Binding a Macrococcus glutaredoxin family protein with an antibody Fv

The target was a glutaredoxin family protein from Macrococcus.

Target sequence: MAAYKYFLTLYTQPNCSLCEEAKRQLEFVDLDITYEEVNITEDDELMMAYQIRVPVLTYKDRVVQEGIIDFVTVTENLEQY

Starting Fv: VH: EVQLVQSGAEVKKPGESLKISCKGSGYTFTNYGIGWVRQMPGKGLEWMGMIFLYNLQAYYSEKFKVQVTISADKSISTAYLQWSSLKASDTAMYYCARTLDGRTPILAYWGQGTLVTVSS VL: DIVMTQTPLSLSVTPGQPASISCRSSQSLLHPRIPGSLHWYLQKPGQSPQLLIYENSIRYSGVPDRFSGSGSGTDFTLKISRVEAEDVGVYYCMQTYFLPYTFGQGTKVEIK

Here is the predicted structure of the unmutated complex.
Amino acid sequence: MAAYKYFLTLYTQPNCSLCEEAKRQLEFVDLDITYEEVNITEDDELMMAYQIRVPVLTYKDRVVQEGIIDFVTVTENLEQY
Amino acid sequence: EVQLVQSGAEVKKPGESLKISCKGSGYTFTNYGIGWVRQMPGKGLEWMGMIFLYNLQAYYSEKFKVQVTISADKSISTAYLQWSSLKASDTAMYYCARTLDGRTPILAYWGQGTLVTVSS
Amino acid sequence: DIVMTQTPLSLSVTPGQPASISCRSSQSLLHPRIPGSLHWYLQKPGQSPQLLIYENSIRYSGVPDRFSGSGSGTDFTLKISRVEAEDVGVYYCMQTYFLPYTFGQGTKVEIK
């Protein structure tokens, strides 16, 4: 099993078309990535912080991209971190 | 080059309506948000609210929620702040600012400000 | 609402000396899944605000490395390692942890 270089987190909510598009975009990232999806509606504090921002993609302690997520920008930002 | 150009200074009387504008250029307007920030004369900065341009959804500080309306016209890359009935206490500088990234509330690019003076 | 309290409100600094500005939040901004939610702005005389530091400690593009942000939870600090004449103005912290987003009341920095 290959080790991934980038372990990301994607924050989403139900009925979120931008969240579904973000997942499609992440399939095209030309880097060794994997991610966990976190549904913000299951945590009150995440809802308060992220409800107007989703989808939010994070790497470690940094936001990689949010709102409209595209694989070109994700790739560029990860390469600079 | 990202630029936000705001409409010119306004001198108004109490009770008049007003709509000020913020035109964005040099980026894909609908991918970002526009926030509005008030600065009363000699005072600090106050976050009024923001609009996410993809779906035109606006969010307000409770303090300003019934005072102003935040809107946008995607076809001309312009956001608006408007009052139906101005008060003297609305005298202030009003800034628009674009988000750093997408829907983040971090404001990275600022307009030049619009001075609104409301006096009897 | 989360109240942001800055100290001092005014600061006079000899050129070349360090400066330190404190920002305290009325509740913790710390969460393991939420990156830093405290940002710093400078408003130079007669100008619009400009972003200096975001997510507690990340310098915005083009900001000199003499500016640094630190802190977590309720206590945050902006440091200027060597104040220059171009650094005069009013510094604001801003929290984006919970709506409504709020600024501190500002710290005016002047040269002695």
């Amino acid at each position: 099993m290959a080790a991934y270089k980038y372990f990301l987190t994607l924050y989403t909510q139900p009925n979120c078309s931008l969240c579904e598009e973000a997942k499609r975009q992440l399939e095209f990232v030309d880097l060794d990535i994997t991610y966990e999806e976190v549904n913000i509606t299951e945590d009150d504090e995440l809802m308060m912080a992220y409800q107007i921002r989703v989808p939010v993609l994070t790497y470690k302690d940094r936001v990689v991209q949010e709102g409209i997520i595209d694989f070109v920008t994700v790739t560029e930002n990860l390469e600079q971190y | 080059e990202v630029q936000l150009v705001q409409s010119g200074a306004e001198v108004k009387k109490p009770g008049e309506s007003l709509k000020i504008s913020c035109k964005g250029s040099g980026y894909t307007f609908t991918n970002y948000g526009i926030g509005w920030v008030r600065q009363m004369p000699g005072k600090g900065l106050e976050w009024m609210g923001m609009i996410f341009l993809y779906n035109l959804q606006a969010y307000y500080s409770e303090k300003f929620k019934v005072q102003v309306t935040i809107s946008a016209d995607k076809s001309i890359s312009t956001a608006y702040l408007q009052w139906s009935s101005l008060k003297a206490s609305d005298t202030a500088m009003y800034y628009c600012a674009r988000t750093l990234d997408g829907r983040t509330p971090i404001l990275a690019y600022w307009g030049q400000g619009t001075l609104v003076t409301v006096s009897s | 609402d989360i109240v942001m309290t800055q100290t001092p409100l005014s600061l006079s600094v000899t050129p070349g000396q360090p400066a330190s500005i404190s920002c305290r939040s009325s509740q913790s901004l710390l969460h393991p899944r939420i990156p830093g939610s405290l940002h710093w702005y400078l408003q130079k005389p007669g100008q619009s605000p400009q972003l200096l530091i975001y997510e507690n400690s990340i310098r915005y593009s083009g900001v000199p490395d003499r500016f640094s942000g630190s802190g977590s939870g309720t206590d945050f600090t902006l440091k200027i390692s060597r104040v220059e004449a171009e650094d005069v103005g009013v510094y604001y912290c801003m929290q984006t942890y919970f709506l409504p987003y709020t600024f501190g009341q500002g710290t005016k920095v002047e040269i002695k």

The site spanned helices, strands and loops, mixing nonpolar residues such as L18, A49, I52, V63 and I68 with charged ones such as E36, E45, R53 and E66. Target residues carry no prefix here, while H: and L: mark the binder's heavy and light chains, each numbered sequentially.

All structures and binding effects below were computed, and none is an experimental finding. Each candidate was made from the template, meaning the best design up to that point, and compared with it.

1. Taken together, F to I at position H:52, P to V at position L:35 and Y to V at position L:54 appeared about neutral for predicted binding. H:52 lost its contact with L18, and L:54 its faint touch on R62. L:V35 kept the proline's packing against T58, D61 and R62, gave up V63 and gained a backbone hydrogen bond to Y50, which may have offset the lost packing.

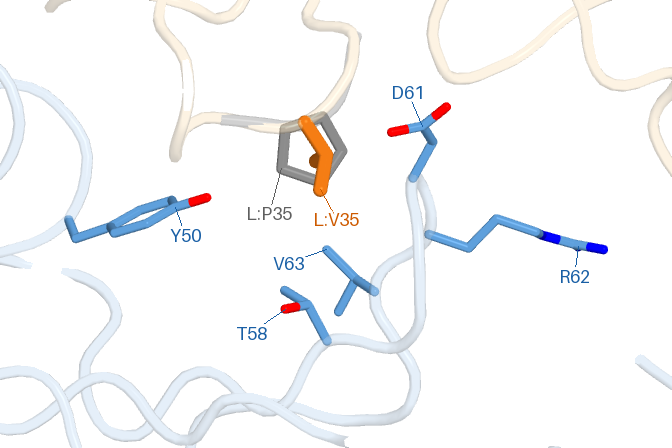
P to V at position L:35, with the old side chain gray, the new one orange and target residues Y50, T58, D61, R62 and V63 blue. Throughout, dashed lines are the polar contacts of just the one model drawn; only those that persist from model to model count as bonds in the text.

2. Bearing Y to V at position H:54 and N to D at position H:55, the binder was predicted to bind more strongly and became the template. Valine lay against L18 and I68 as tyrosine had, while neither residue at H:55 made lasting contact with the target. The contacts did not explain the gain, and neither edit could be credited alone.

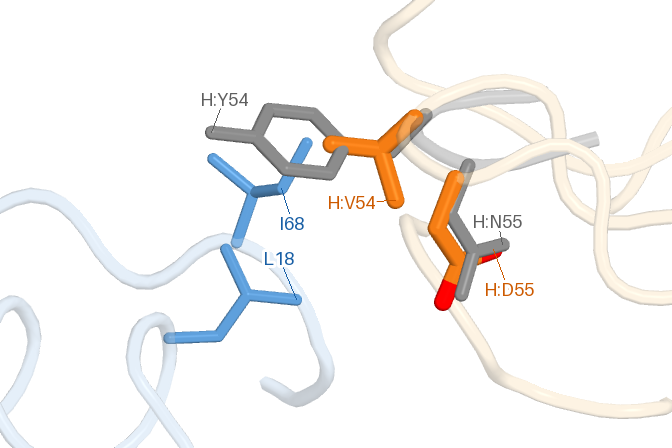
Y to V at position H:54 and N to D at position H:55, with L18 and I68.

3. For G to K at position H:102, I to W at position L:58 and Y to F at position L:101, the predicted call was greatly reduced binding. The original residues had lain near E66, against R62 and against I52, respectively. The candidate could not be placed reliably on the target. Added bulk at H:102 or L:58 may have interfered, but the cause remained unresolved.

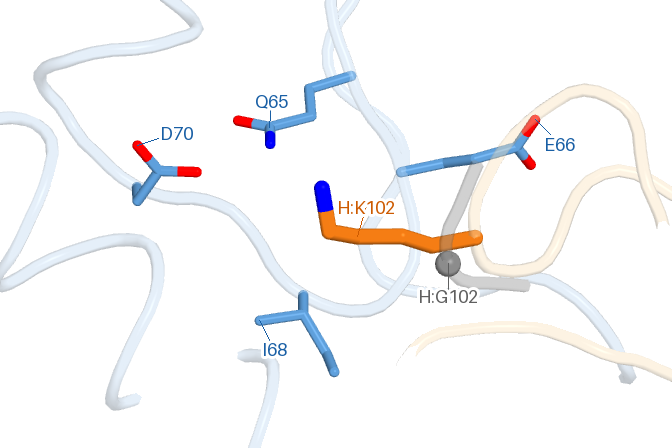
G to K at position H:102, with Q65, E66, I68 and D70.

4. Carrying Y to V at position L:97, the binder was expected to bind far worse than the template. The tyrosine, in CDR-L3, had hydrogen-bonded to E45, and without it no dependable pose emerged. Valine is short and has no hydroxyl, so this lone edit suggested that reaching the E45 carboxylate mattered.

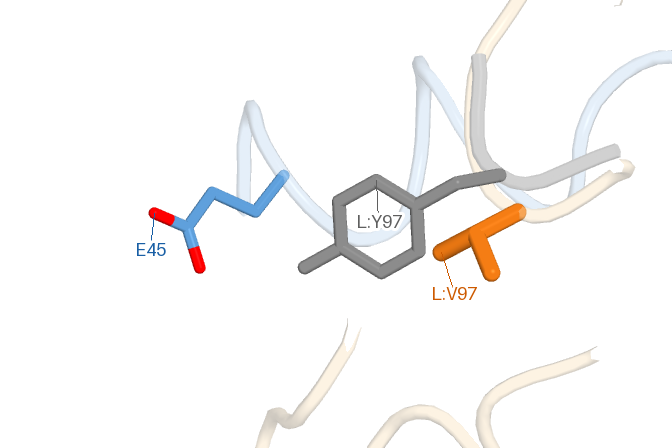
Y to V at position L:97, with E45.

5. Within CDR-H3, G to F at position H:102, R to F at position H:103 and T to R at position H:104 strongly disfavored modelled binding. H:R103 had hydrogen-bonded to the I52 backbone and rested against R53 and G67, while H:T104 had hydrogen-bonded to E66. The new complex was too uncertain to interpret, although changing those polar groups while adding bulk plausibly spoiled the loop's fit.

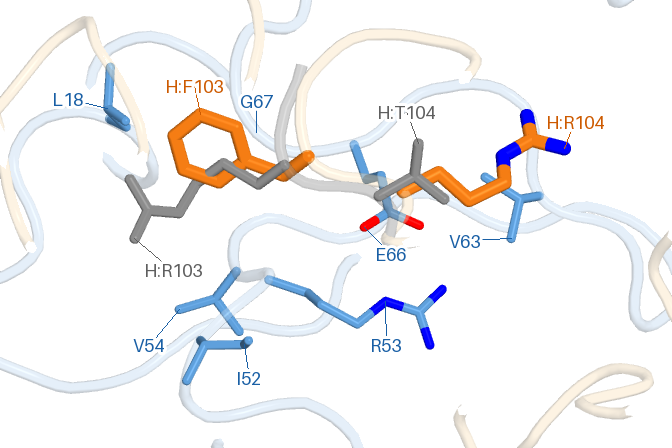
R to F at position H:103 and T to R at position H:104, with I52, R53, E66 and G67.

6. As a group, T to S at position H:104, P to V at position H:105 and S to T at position L:37 appeared to favor predicted binding, and all were carried forward. Serine preserved the hydroxyl and its bond to E66. Valine added I52 to the proline's contact with R53, and L:T37 just reached R53. H:G102 also gained a backbone-to-backbone hydrogen bond with E66, perhaps because removing the rigid proline let the loop settle.

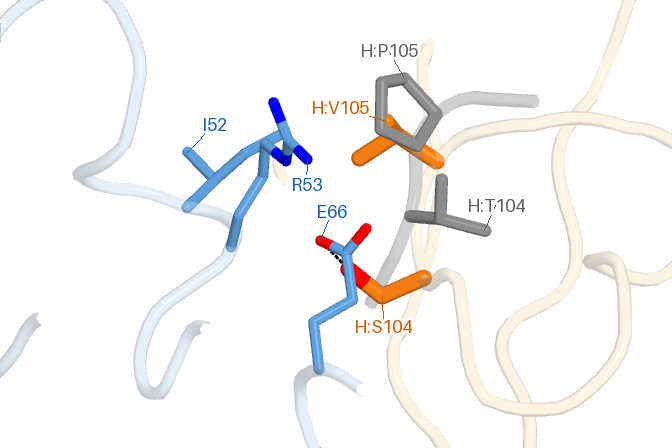
T to S at position H:104 and P to V at position H:105, with I52, R53 and E66.

7. Bearing N to F at position H:31 and V to W at position H:105, the binder was predicted to bind less strongly. Phenylalanine made fuller contact with I68 than asparagine had. Tryptophan stayed against I52 and hydrogen-bonded to its backbone, but lost the valine's contact with R53. That loss, or the cost of accommodating larger rings, may have outweighed the gains.

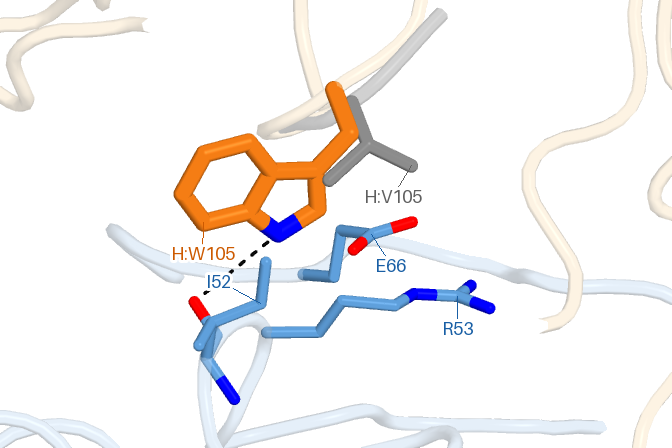
V to W at position H:105, with I52, R53 and E66.

8. The next candidate had E to L at position L:55, and the predicted call was much weaker binding. Glutamate had only brushed R62 and V63, and leucine held no steady contact. Elsewhere, H:G102 lost its backbone bond with E66, and L:P35 left V63. The glutamate may therefore have helped position neighboring loops in a way that a nonpolar side chain could not.

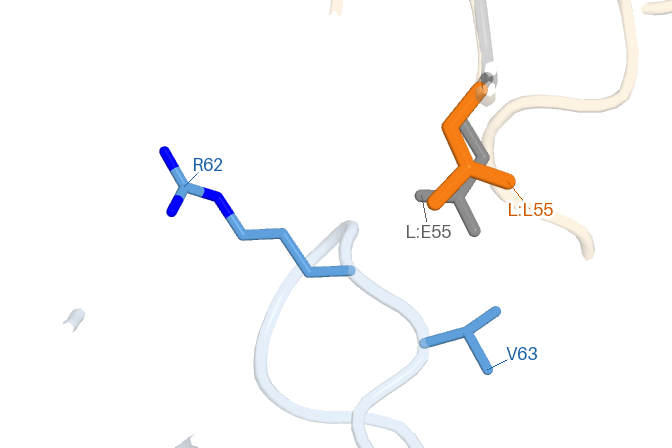
E to L at position L:55, with R62 and V63.

9. Carrying T to W at position L:96, the binder bound worse than the template in the model. Threonine had grazed R53, whereas tryptophan pressed against R53 and E66. The backbone bond between H:G102 and E66 disappeared, suggesting that the large ring gained its contacts at the expense of CDR-H3.

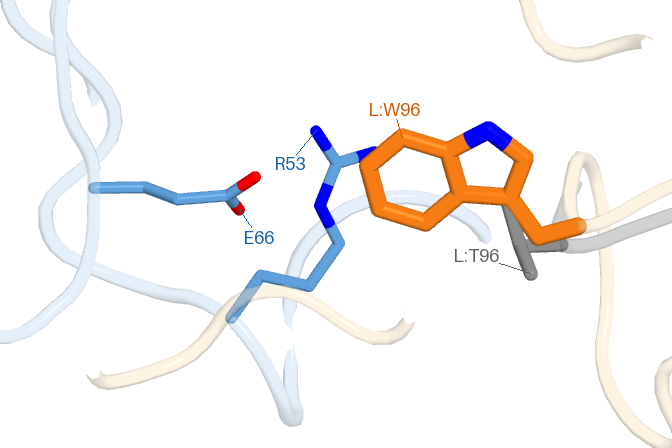
T to W at position L:96, with R53 and E66.

10. Within the binding region, N to D at position H:31 and I to Y at position L:34 heavily disfavored computed binding. H:N31 had made slight contact with I68, while L:I34 had nestled against the helical residues L46, A49 and Y50. No trustworthy pose resulted. Tyrosine may have been too large for that nonpolar patch, though the new charge at H:31 could also have contributed.

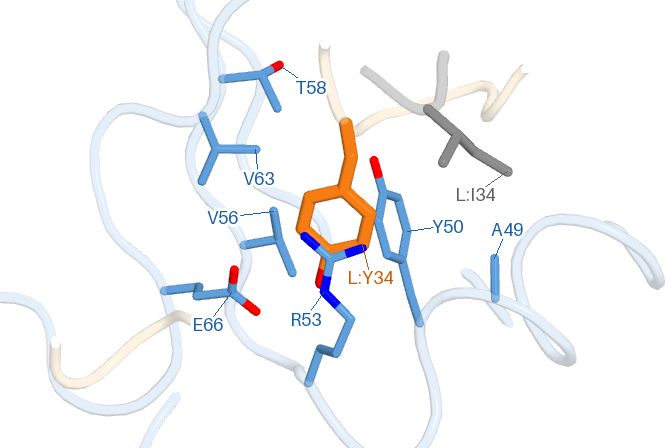
I to Y at position L:34, laid onto the earlier design's pose, with A49, Y50, R53 and V63.

11. Taken on its own, H to F at position L:31 appeared to disfavor predicted binding. Both rings lay against E45, but with phenylalanine, L:Y97 exchanged its hydrogen bond to E45 for contact with A49, and L:F98 left E45 and A49. The polar histidine probably suited this acidic spot better and helped keep its neighbors aligned.

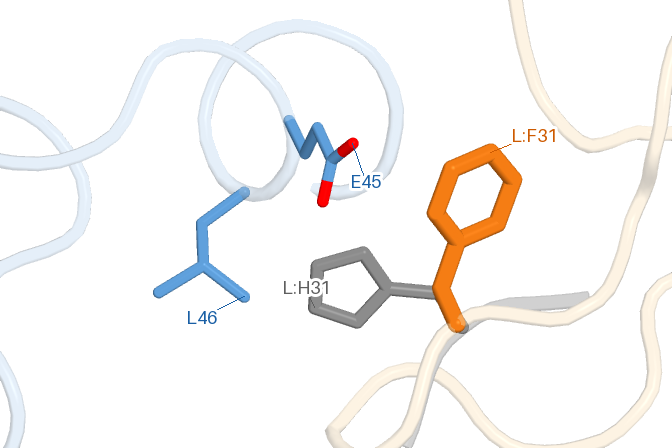
H to F at position L:31, with E45 and L46.

12. Bearing G to N at position H:102 and S to Y at position H:104, the binder had roughly unchanged predicted strength, so the template stayed. Asparagine kept the backbone bond with E66 and added a hydrogen bond to Q65. Tyrosine spread across L18, R53, E66 and G67 and bonded to E66 through its backbone, but lacked the serine's side-chain bond. With H:V54 also leaving I68, gains and losses seemed to cancel.

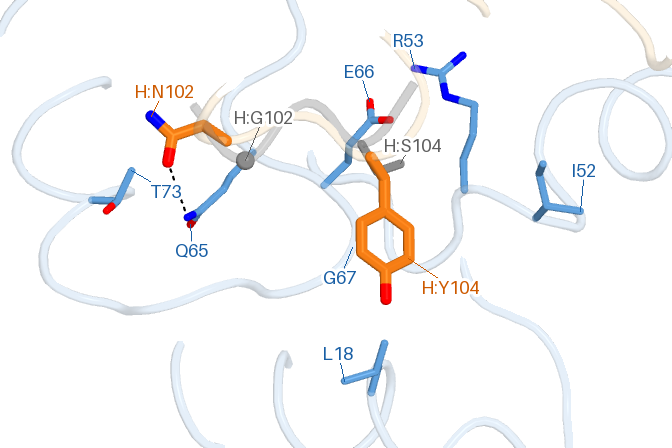
S to Y at position H:104 and G to N at position H:102, with L18, R53, Q65, E66 and G67.

13. For H to L at position L:31 with F to Y at position L:98, the prediction was reduced binding. Leucine still met E45, while L:Y98 retained M48 and A49 but lost E45. Although H:S104 gained bonds to the R53 and G67 backbones, L:Y97 again lost its bond to E45. That echoed candidate 11 and pointed to the histidine, without excluding an effect at L:98.

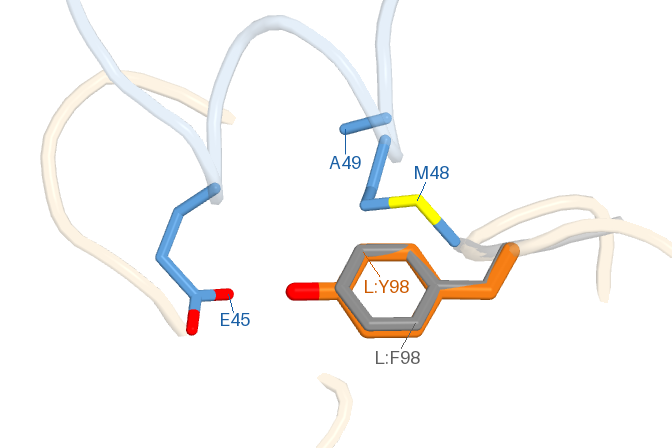
F to Y at position L:98, with E45, M48 and A49.

14. Carrying I to T at position L:34, I to D at position L:58 and F to N at position L:98, the binder was expected to bind far worse than the template. L:I34 and L:F98 had covered much of the helix from E45 to Y50, and L:I58 had leaned on R62. The model found no convincing placement, plausibly because each edit replaced a hydrophobic packing surface with a polar group.

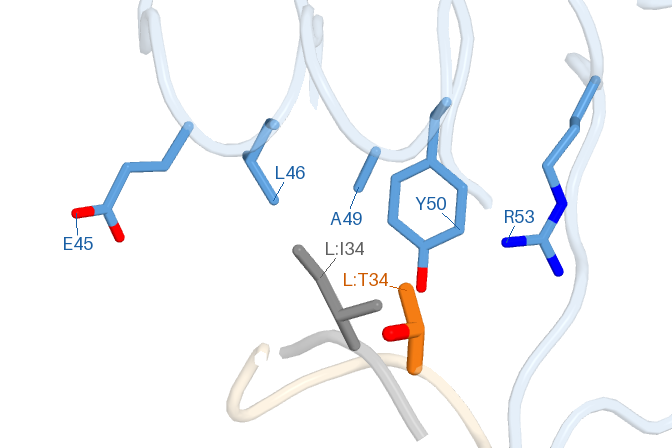
I to T at position L:34, with L46, A49 and Y50.

15. Y to M at position H:59, within CDR-H2, disfavored modelled binding. Methionine contacted I52 as tyrosine had, yet the backbone bond between H:G102 and E66 was lost. A rigid ring may have braced the interface better than a flexible chain, though the local contacts did not account for the effect on another loop.

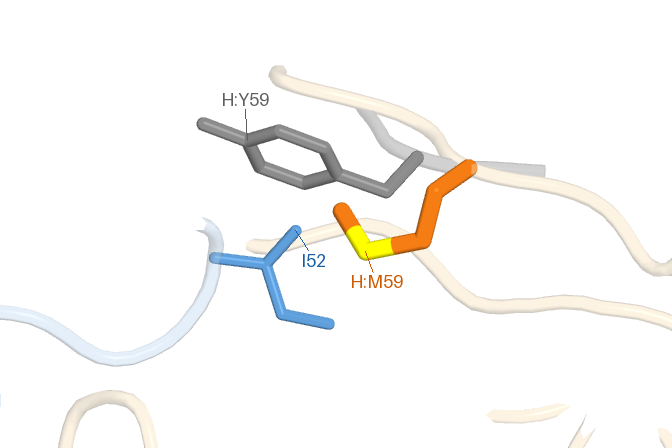
Y to M at position H:59, with I52.

16. Taken on its own, V to Y at position H:54 appeared to favor predicted binding, and this candidate became the template. The restored tyrosine touched L18 and I68, as valine had, but its ring may have covered them more fully. H:S104 gained contact with R53 and hydrogen bonds to the R53 and G67 backbones. This reversal hinted that H:D55 had supplied the gain in candidate 2, although intervening edits could have changed the preference at H:54.

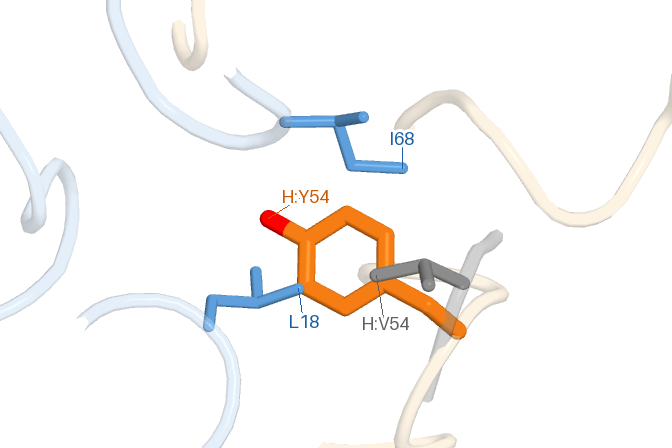
V to Y at position H:54, with L18 and I68.

17. Bearing F to Y at position H:52 and G to F at position H:102, the binder was computed to bind much less strongly. H:Y52 stayed against I52 and added a hydrogen bond to its backbone. H:F102 reached I68 but lost the glycine's backbone bond with E66. H:R103, which by then lay against V63 and E66 in the template, shifted to I52 and G67, suggesting an unfavorable rearrangement of CDR-H3.

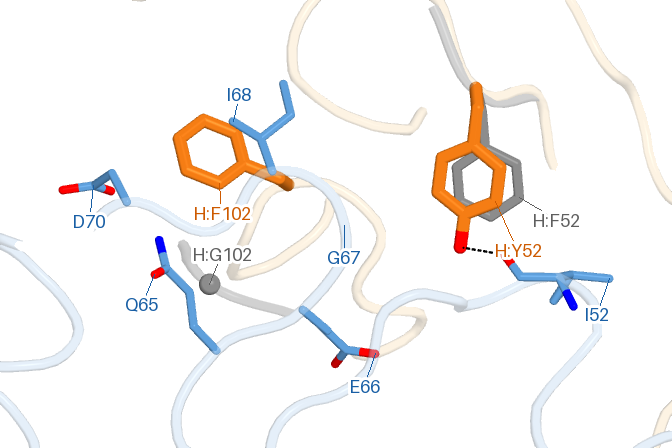
G to F at position H:102 and F to Y at position H:52, with the old binder laid onto the new pose, beside I52, E66, G67 and I68.

18. For T to Y at position L:37, the predicted call was sharply reduced binding. Both side chains only skimmed R53, but with tyrosine, nearby L:P35 lost its packing against T58, R62 and V63. The larger residue probably displaced CDR-L1 from those strand residues.

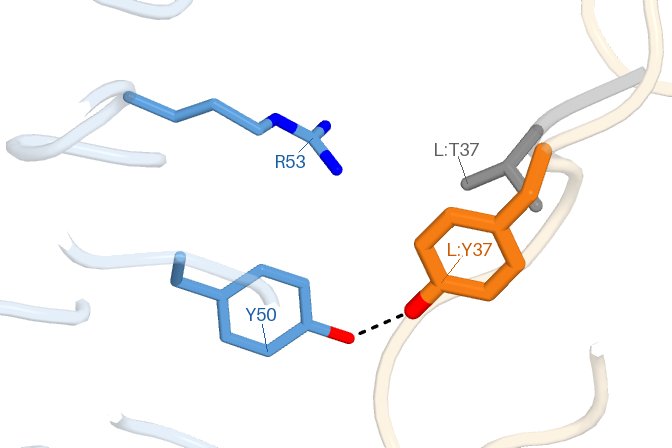
T to Y at position L:37, with Y50 and R53.

The best design overall was candidate 16, predicted to bind far better than the starting Fv. It retained N to D at position H:55, T to S at position H:104, P to V at position H:105 and S to T at position L:37.

Final Fv: VH: EVQLVQSGAEVKKPGESLKISCKGSGYTFTNYGIGWVRQMPGKGLEWMGMIFLYDLQAYYSEKFKVQVTISADKSISTAYLQWSSLKASDTAMYYCARTLDGRSVILAYWGQGTLVTVSS VL: DIVMTQTPLSLSVTPGQPASISCRSSQSLLHPRIPGTLHWYLQKPGQSPQLLIYENSIRYSGVPDRFSGSGSGTDFTLKISRVEAEDVGVYYCMQTYFLPYTFGQGTKVEIK

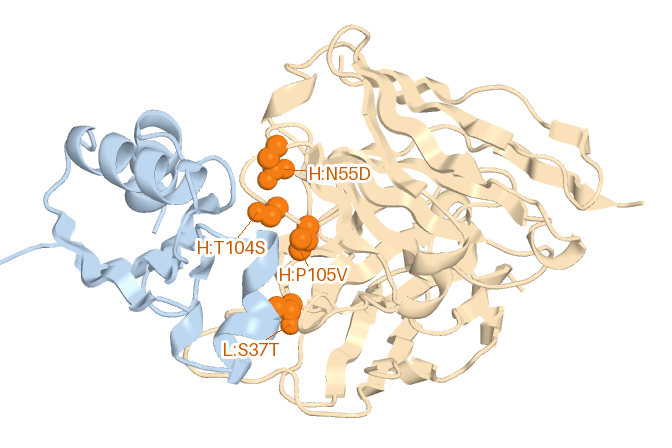
The final complex, with the target pale blue, the binder pale orange and side chains that differ from the start as orange spheres.

On the light chain, the predictions favored hydrophobic L:I34 and L:F98 against the helix around A49, with the polar rings of L:H31 and L:Y97 at E45. They also favored keeping L:E55, compact residues at L:37 and L:96, and proline or possibly valine at L:35. L:R33 formed a salt bridge with E36, though it was never varied.

On the heavy chain, they favored a CDR-H3 whose backbone bonded to E66, with glycine at H:102, serine at H:104 and valine at H:105 beside I52 and R53. The pairing of H:N102 and H:Y104 was also tolerated. Tyrosine was preferred at H:54, over L18 and I68, and at H:59, against I52.

The changes to avoid, by these predictions, were those that broke the bond from L:Y97 to E45 or from H:G102 to E66, made the hydrophobic contacts polar, or put large rings at L:37, L:96 and probably H:102. Added contacts did not reliably improve predicted binding when they disturbed existing ones.